The target is a bacterial DUF6922 domain-containing protein.

Target sequence: MGNSEDKLKLNKQKVFRINWNFTEKVSIPGSFKDYLWEYKDFAPLEILIKRVLQYGNFEEIKEIFELYPDETFQIALKYPDIRRGVKFWIKKWKGSTI

Starting nanobody, numbered sequentially along the chain: EVQLVESGGGQVETGGSLRLSCQASGSTFSIQAMAWFRQRPGKEREFVATIWFGDNSATYGSSVKGRFTISRDNAKSTVYLQMNSLKPEDTAVYYCYARRSGGASWGQGTQVTVSS

Predicted complex (target, then binder):
């Protein structure tokens, strides 16, 4: 795919681009099936994380961060319409887990 | 705490069109998405379309993509399902669904019958 080749070009330098292509399909956790009705058992990781960050409660957001900490952090920063409180907690948790 | 009322169902010939409406009332400020599901005779309830209120993005089941359009009246807690190029296999009870921060709500359903 074109995105794979772009990622390879960037590996020689320090990577400063957010990995915006989280399109690999992952198993949908049972707690998140209501976010992803158009998908059966697997969904693109970016859509899963974005919907949980945008519409989820605190426990769901903590769960998705624990499953995918780096990807959740990047997606939280990528989308300006994710609530400030959610961005605050994701940043705090990421700083704690480094 | 959210009531959903569907309307616009009925009988139409193959190739025809119908527009379904779903009016939400009650604690509508908590609604995150509204959707349509359908139950065909002898089948499980299946996903048709969703519109997410945060960004108005819409998603569709594969059997209806390109023929059905979900839309929302921004001034009302009302969603519409425009159904074009209808086929006999679209015959079903269509249910409105609302996802809220505090749970889910279902409508009572409206019958759509597509005749040959």
């Amino acid at each position: 795919m074109g995105n794979s080749e772009d990622k390879l070009k960037l590996n020689k330098q320090k990577v400063f681009r957010i990995n915006w292509n989280f399109t690999e399909k992952v198993s949908i956790p049972g707690s998140f099936k209501d976010y992803l009705w158009e998908y059966k058992d697997f969904a693109p990781l970016e859509i899963l994380i974005k919907r949980v960050l945008q519409y989820g409660n605190f426990e769901e957001i903590k769960e998705i961060f624990e499953l995918y900490p780096d990807e959740t952090f990047q997606i939280a920063l990528k989308y300006p319409d994710i609530r400030r409180g959610v961005k605050f907690w994701i940043k705090k948790w990421k700083g704690s887990t480094i | 705490e959210v009531q959903l009322v569907e309307s616009g169902g009925g009988q139409v010939e193959t190739g025809g069109s119908l527009r379904l409406s779903c009016q939400a009332s009650g604690s509508t400020f908590s609604i995150q998405a509204m959707a349509w599901f359908r139950q065909r005779p002898g089948k499980e309830r299946e996903f048709v379309a969703t519109i997410w209120f945060g960004d108005n993005s819409a998603t569709y089941g594969s059997s209806v993509k390109g023929r059905f359009t979900i839309s929302r009246d921004n001034a009302k807690s009302t969603v519409y399902l425009q159904m074009n190029s209808l086929k006999p296999e679209d015959t079903a009870v269509y249910y409105c669904y609302a996802r809220r921060s505090g749970g889910a709500s279902w409508g009572q359903g409206t019958q759509v019958t597509v005749s040959s």

Every structure and binding outcome here comes from computation, not measurement.

## Mutant 1: Gly54Val

The binder's Gly54, in CDR2, hydrogen-bonds through its backbone to the target's Tyr55. Gly54Val is predicted to weaken binding sharply, and the starting design stays the reference. The mutant has no reliable modelled pose. Glycine allows backbone angles that a branched valine resists, so the mutation may distort the loop that presents this bond.

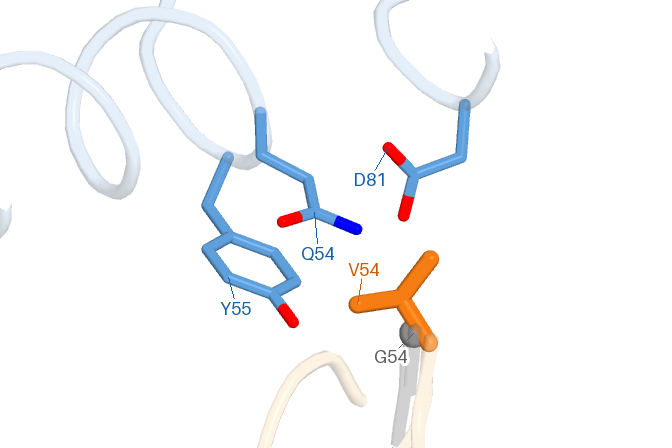
Gly54Val laid onto the reference pose near the target's Gln54, Tyr55 and Asp81, with the old residue gray, the new one orange and target residues blue. In every panel, a dashed line is a polar contact in that particular model; the text goes by what most predictions agree on, which may be fewer bonds.

## Mutant 2: Arg99Trp

Arg99, in the binder's CDR3, rests against the target's Tyr35 and hydrogen-bonds to it. The Arg99Trp mutant probably binds much less strongly than the reference. Its placement is uncertain, but a rigid indole may be a poor substitute for a flexible, positive chain near the target's acidic Asp34 and Glu60.

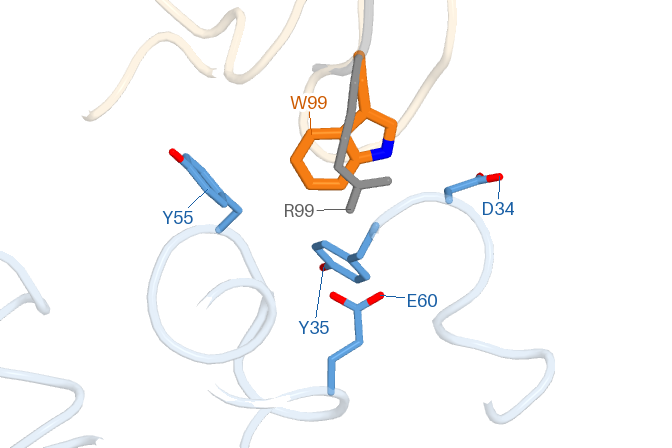
Arg99Trp overlaid on the reference pose, with the target's Asp34, Tyr35, Tyr55 and Glu60.

## Mutant 3: Arg99Ser

Arg99Ser puts a small polar residue in place of the same arginine beside the target's Tyr35. Predicted binding falls far below the reference, and the complex does not settle into a dependable arrangement. Since both a bulky and a small neutral residue fare badly, reach, positive charge or both seem to matter here.

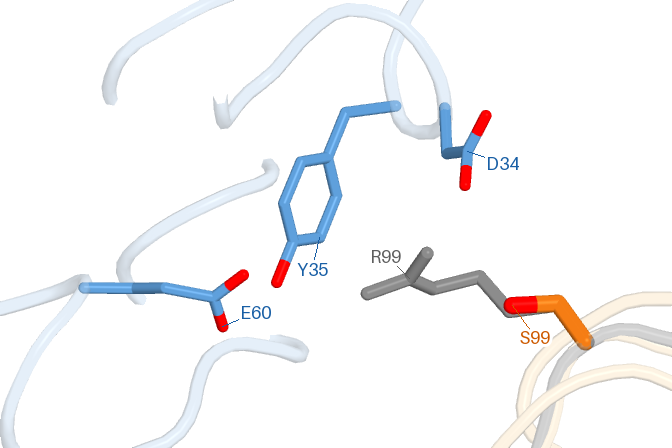
Arg99Ser overlaid on the reference pose, with the target's Asp34, Tyr35 and Glu60.

## Mutant 4: Gly54His and Thr59Ile

Two CDR2 mutations come together: Gly54His at the backbone bond to the target's Tyr55, and Thr59Ile where the binder lies against the target's Glu38. The pair is probably far looser than the reference, with no trustworthy contacts to inspect. Histidine may strain the loop, and isoleucine removes a hydroxyl beside an acid, but their effects cannot be separated.

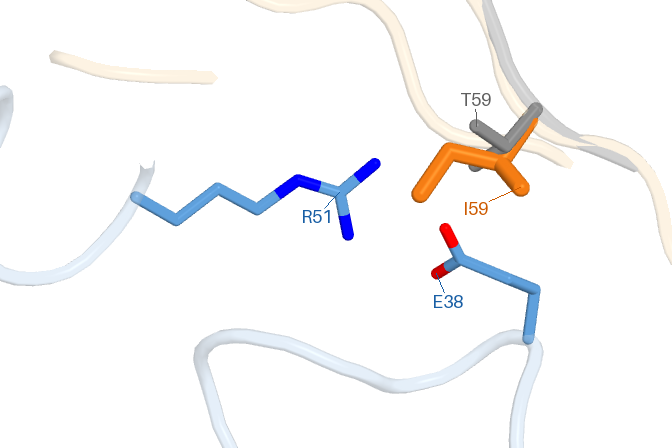
Thr59Ile overlaid on the reference pose, with the target's Glu38 and Arg51.

## Mutant 5: Asp55Ile

The binder's Asp55, in CDR2, only grazes the target's Lys50, Gln54, Tyr55 and Asp81. In the models, Asp55Ile weakens binding greatly and leaves the docking uncertain. Such light contacts hardly explain the loss. Aspartate may support the turn after Gly54, or offer Lys50 a negative charge that isoleucine lacks.

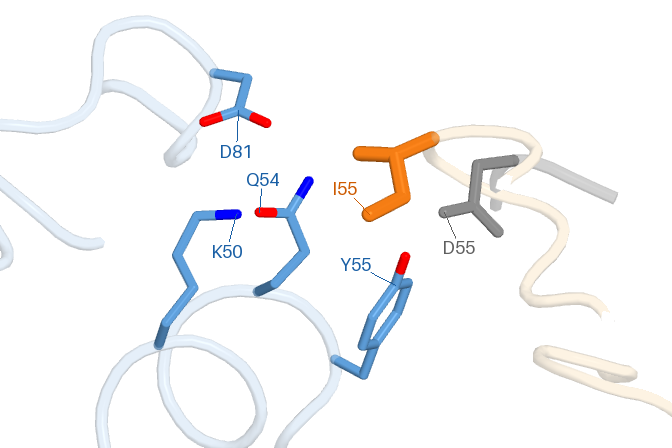
Asp55Ile with the target's Lys50, Gln54, Tyr55 and Asp81.

## Mutant 6: Trp52Val

Trp52, in the binder's CDR2, spreads its ring across the target's Tyr35, Arg51 and Tyr55. The Trp52Val mutant is expected to bind much less strongly, and no convincing complex emerges. A broad aromatic face suits both tyrosine rings and an arginine side chain, and valine is probably too small to span them.

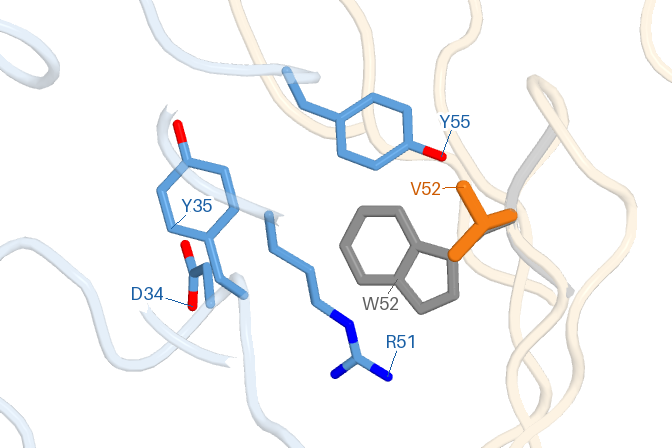
Trp52Val overlaid on the reference pose, with the target's Asp34, Tyr35, Arg51 and Tyr55.

## Mutant 7: Tyr97Phe

Tyr97Phe removes the hydroxyl from a binder residue at the base of CDR3 that brushes the target's Asp34 and Trp37. Computed binding deteriorates severely, and the nanobody's position becomes unclear. The reference contacts do not account for this. The hydroxyl may suit the polar surroundings of Asp34, although no hydrogen bond is evident.

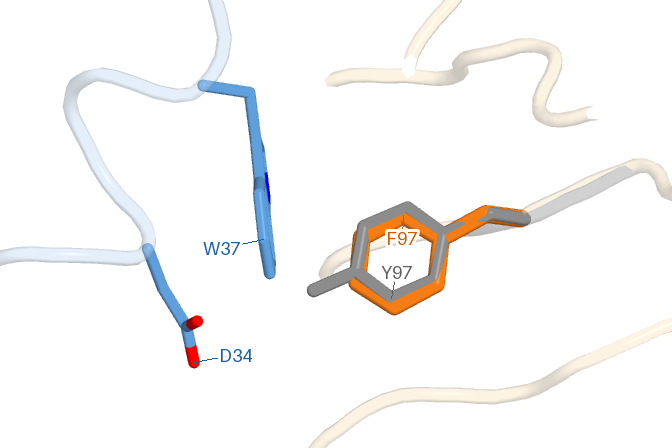
Tyr97Phe overlaid on the reference pose, with the target's Asp34 and Trp37.

## Mutant 8: Phe53Tyr and Gly54Asp

Phe53Tyr adds a hydroxyl to a CDR2 ring that skims the target's Tyr55, while Gly54Asp replaces the glycine bonded to that tyrosine. This mutant is probably much looser than the reference and cannot be placed with confidence. Losing glycine would fit the Gly54Val result, but a contribution from Phe53Tyr remains possible.

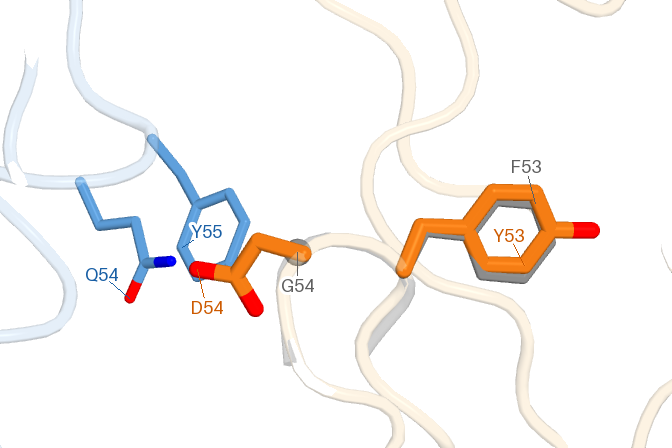
Phe53Tyr and Gly54Asp overlaid on the reference pose, with the target's Gln54 and Tyr55.

## Mutant 9: Phe53Asn and Gly54Tyr

At the same two binder positions facing the target's Tyr55, Phe53Asn removes a ring and Gly54Tyr adds one. Together they are predicted to weaken binding heavily, again without a credible pose. The loop may have no tolerance for a side chain at position 54, though this pair does not test that alone.

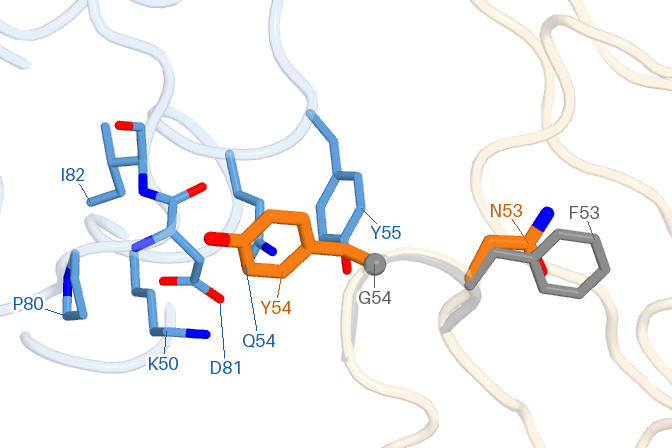
Phe53Asn and Gly54Tyr overlaid on the reference pose, with the target's Lys50, Gln54, Tyr55, Pro80, Asp81 and Ile82.

## Mutant 10: Asp55Tyr

Asp55Tyr replaces the binder aspartate that lightly meets the target's Lys50, Gln54, Tyr55 and Asp81. The mutant probably binds far less strongly, and its orientation is unresolved. Tyrosine and isoleucine differ in shape, yet both are larger than aspartate and uncharged, which suggests that a compact acid suits this position.

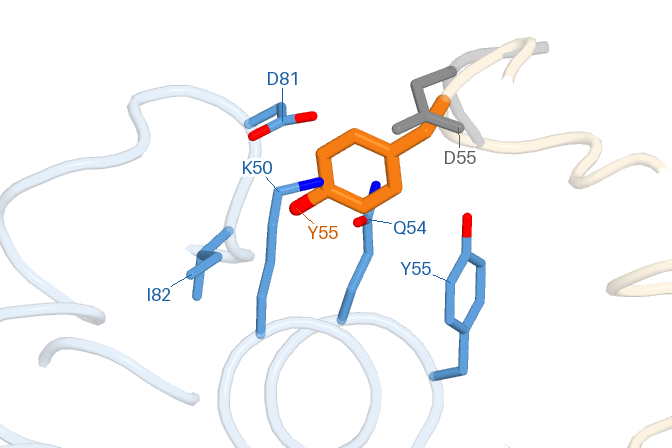
Asp55Tyr overlaid on the reference pose, with the target's Lys50, Gln54, Tyr55, Asp81 and Ile82.

## Mutant 11: Arg99Lys

Arg99Lys changes the CDR3 residue that both lies against and hydrogen-bonds to the target's Tyr35. Predicted binding improves, and this mutant becomes the reference. Lys99 keeps the packing on Tyr35 but loses the hydrogen bond, so that bond appears dispensable. Unlike tryptophan and serine, lysine preserves a long, flexible, positive chain near the target's Asp34 and Glu60. The contacts do not show why it outperforms arginine.

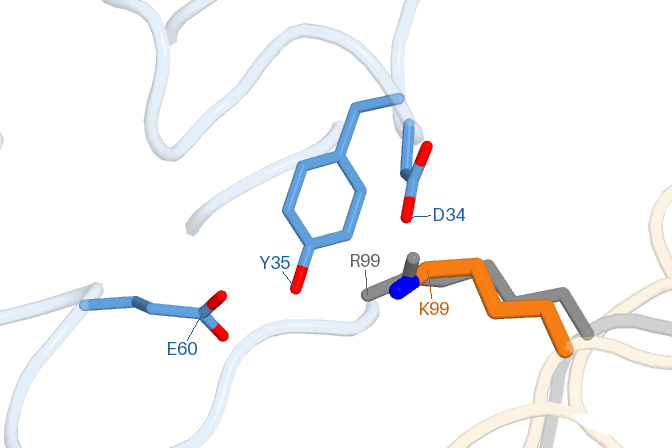
Arg99Lys with the target's Asp34, Tyr35 and Glu60.

## Mutant 12: Thr50Tyr and Trp52Leu

In CDR2, Thr50Tyr enlarges a residue that sits against the target's Trp37, and Trp52Leu shrinks the one covering the target's Tyr35, Arg51 and Tyr55. The combination is probably much looser than the Lys99 reference and yields no well-defined complex. Tyrosine could crowd Trp37, while leucine, like valine, gives up the aromatic face. Either might be enough.

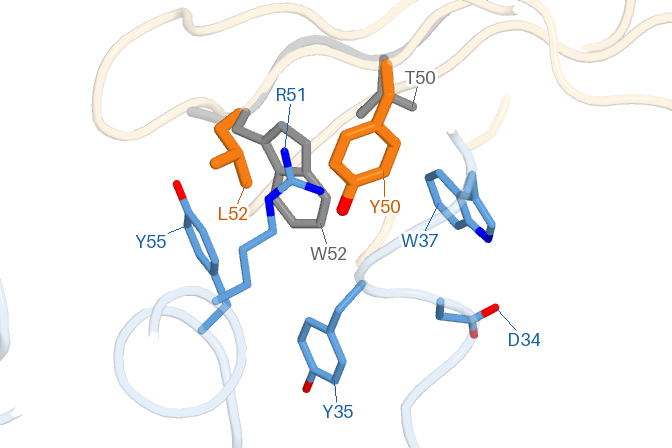
Thr50Tyr and Trp52Leu overlaid on the reference pose, with the target's Asp34, Tyr35, Trp37, Arg51 and Tyr55.

## Mutant 13: Ser101Arg

Ser101, in the binder's CDR3, has no consistent contact with the target. Ser101Arg is predicted to leave binding essentially unchanged, so the reference keeps its serine. The arginine finds no lasting partner either, probably because this position lies outside the closely packed interface.

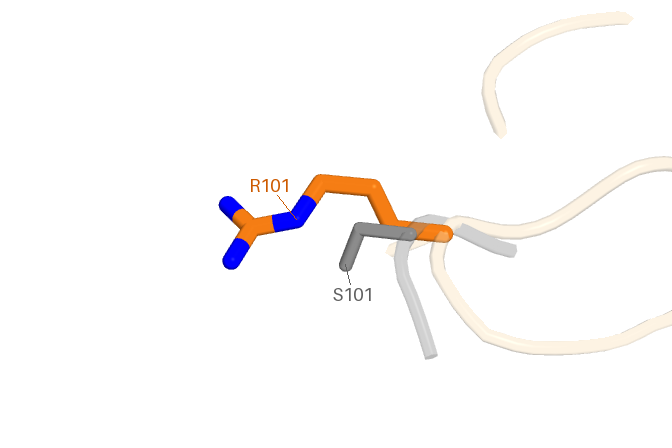
Ser101Arg, with no target residue close enough to be drawn.

## Mutant 14: Tyr97Trp

In the current reference, the binder's Tyr97 packs against the target's Trp37. The Tyr97Trp mutant likely binds much less strongly, and the models give it no secure position. An indole may be too large here, but phenylalanine also fares badly, so size is not the whole explanation. Both replacements lack tyrosine's hydroxyl.

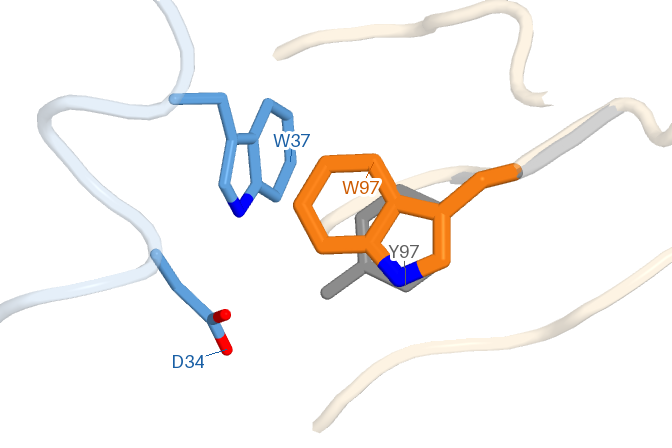
Tyr97Trp overlaid on the reference pose, with the target's Asp34 and Trp37.

## Mutant 15: Gly54Val with Lys99 in place

Gly54Val returns on the Lys99 reference, where the binder's glycine makes only glancing contact with the target's Gln54 and Tyr55. Modelled binding drops steeply, and the pose is again unreliable. Because the backbone hydrogen bond is not evident in this reference, glycine's value may lie more in loop shape or close approach than in that bond.

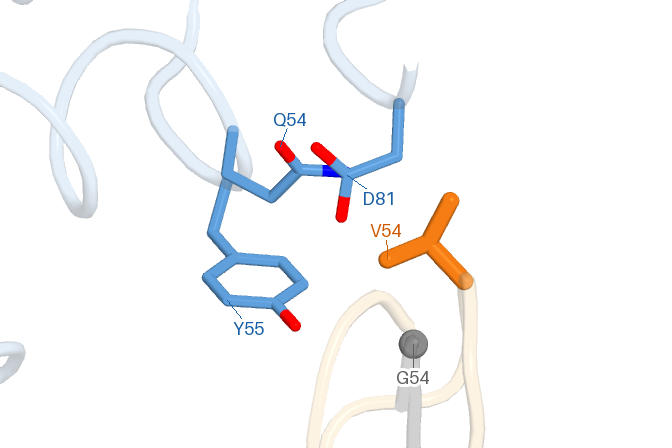
Gly54Val with the target's Gln54, Tyr55 and Asp81.

## Mutant 16: Ser57Glu and Ser101Arg

Ser57Glu in CDR2 and Ser101Arg in CDR3 replace two binder serines, neither in regular contact with the target. The pair is probably tighter than the reference and takes its place, with both mutations carried forward. Glu57 forms a salt bridge with the target's Arg51, while Arg101 comes near the like-charged target residue Arg83. Since Ser101Arg alone makes little difference, the salt bridge is the likelier source of the gain, although Ser57Glu is not tested by itself.

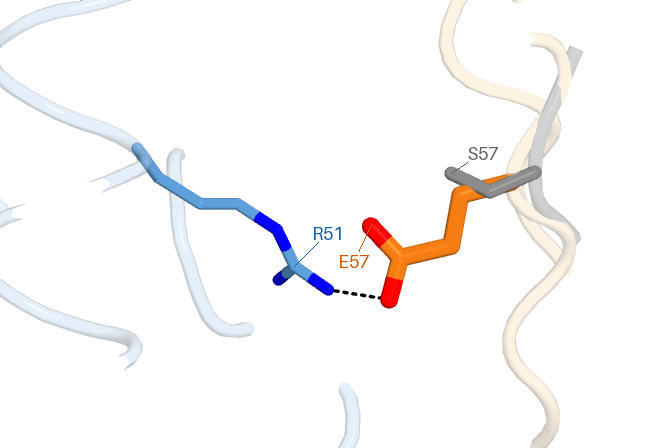
Ser57Glu with the target's Arg51.

## Mutant 17: Ala35Leu

The binder's Ala35, at the end of CDR1, presses its methyl group against the target's Trp37. Ala35Leu is predicted to weaken binding substantially relative to the new reference, leaving no clear binding mode. The small alanine probably makes room for the target's indole, and leucine would intrude on that space.

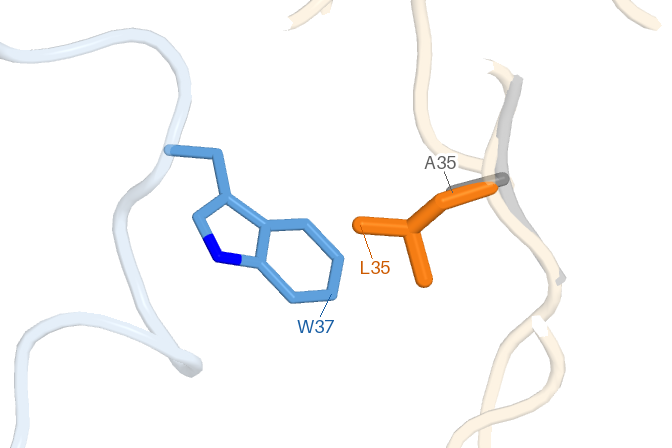
Ala35Leu overlaid on the reference pose, with the target's Trp37.

## Mutant 18: Asp55Tyr and Lys99Asp

Asp55Tyr replaces a binder aspartate that now forms a salt bridge with the target's Lys50, despite lying near the target's Asp81. Lys99Asp shortens the residue on the target's Tyr35 and reverses its charge. The mutant probably binds far less strongly, and its docking is indeterminate. Asp55Tyr is already damaging alone in the starting design, so the cost of Lys99Asp is unknown, though an acid near the target's Asp34 and Glu60 looks unfavorable.

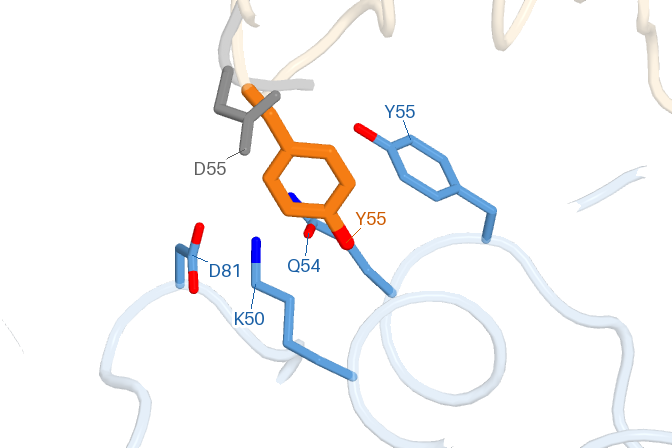
Asp55Tyr overlaid on the reference pose, with the target's Lys50, Gln54, Tyr55 and Asp81.

## The resulting design

The best design overall is mutant 16, carrying Ser57Glu, Arg99Lys and Ser101Arg. It is predicted to bind far better than the starting nanobody, with moderate confidence in the modelled interface.

Final sequence: EVQLVESGGGQVETGGSLRLSCQASGSTFSIQAMAWFRQRPGKEREFVATIWFGDNEATYGSSVKGRFTISRDNAKSTVYLQMNSLKPEDTAVYYCYAKRRGGASWGQGTQVTVSS

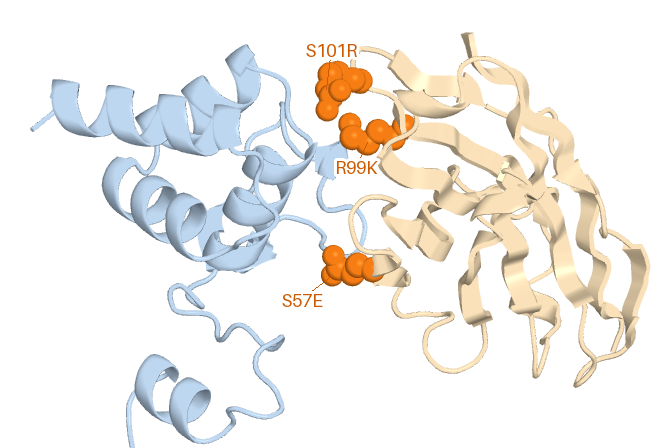
The whole final complex, with the target pale blue, the binder pale orange and the side chains that differ from the start as orange spheres.

## What the target wants

The predictions favor close packing around the target's Trp37, Tyr35 and Tyr55. Trp37 is met by the binder's Ala35, Thr50 and Tyr97 and the framework residues Phe37 and Phe47. Position 35 appears to need a small side chain, and position 97 tyrosine specifically. The binder's Trp52 supplies a broad ring across Tyr35, Arg51 and Tyr55, while its Gln32 and Gly54 hydrogen-bond to Tyr55 and its Thr59 joins Phe47 against Glu38. Gln32, Phe37 and Phe47 are never mutated, so their roles rest on modelled contacts alone.

Around this core, the models favor acids at binder positions 55 and 57, facing the target's Lys50 and Arg51, and a long positive chain at position 99, preferably lysine. Arg101 is tolerated but shows no benefit of its own.

The predictions argue against adding a side chain at binder position 54, shrinking Trp52, enlarging Ala35, swapping Tyr97 for another aromatic, putting a hydrophobic residue at 55 or removing the positive charge at 99. They favor keeping the packed core intact and pairing target charges at its edge.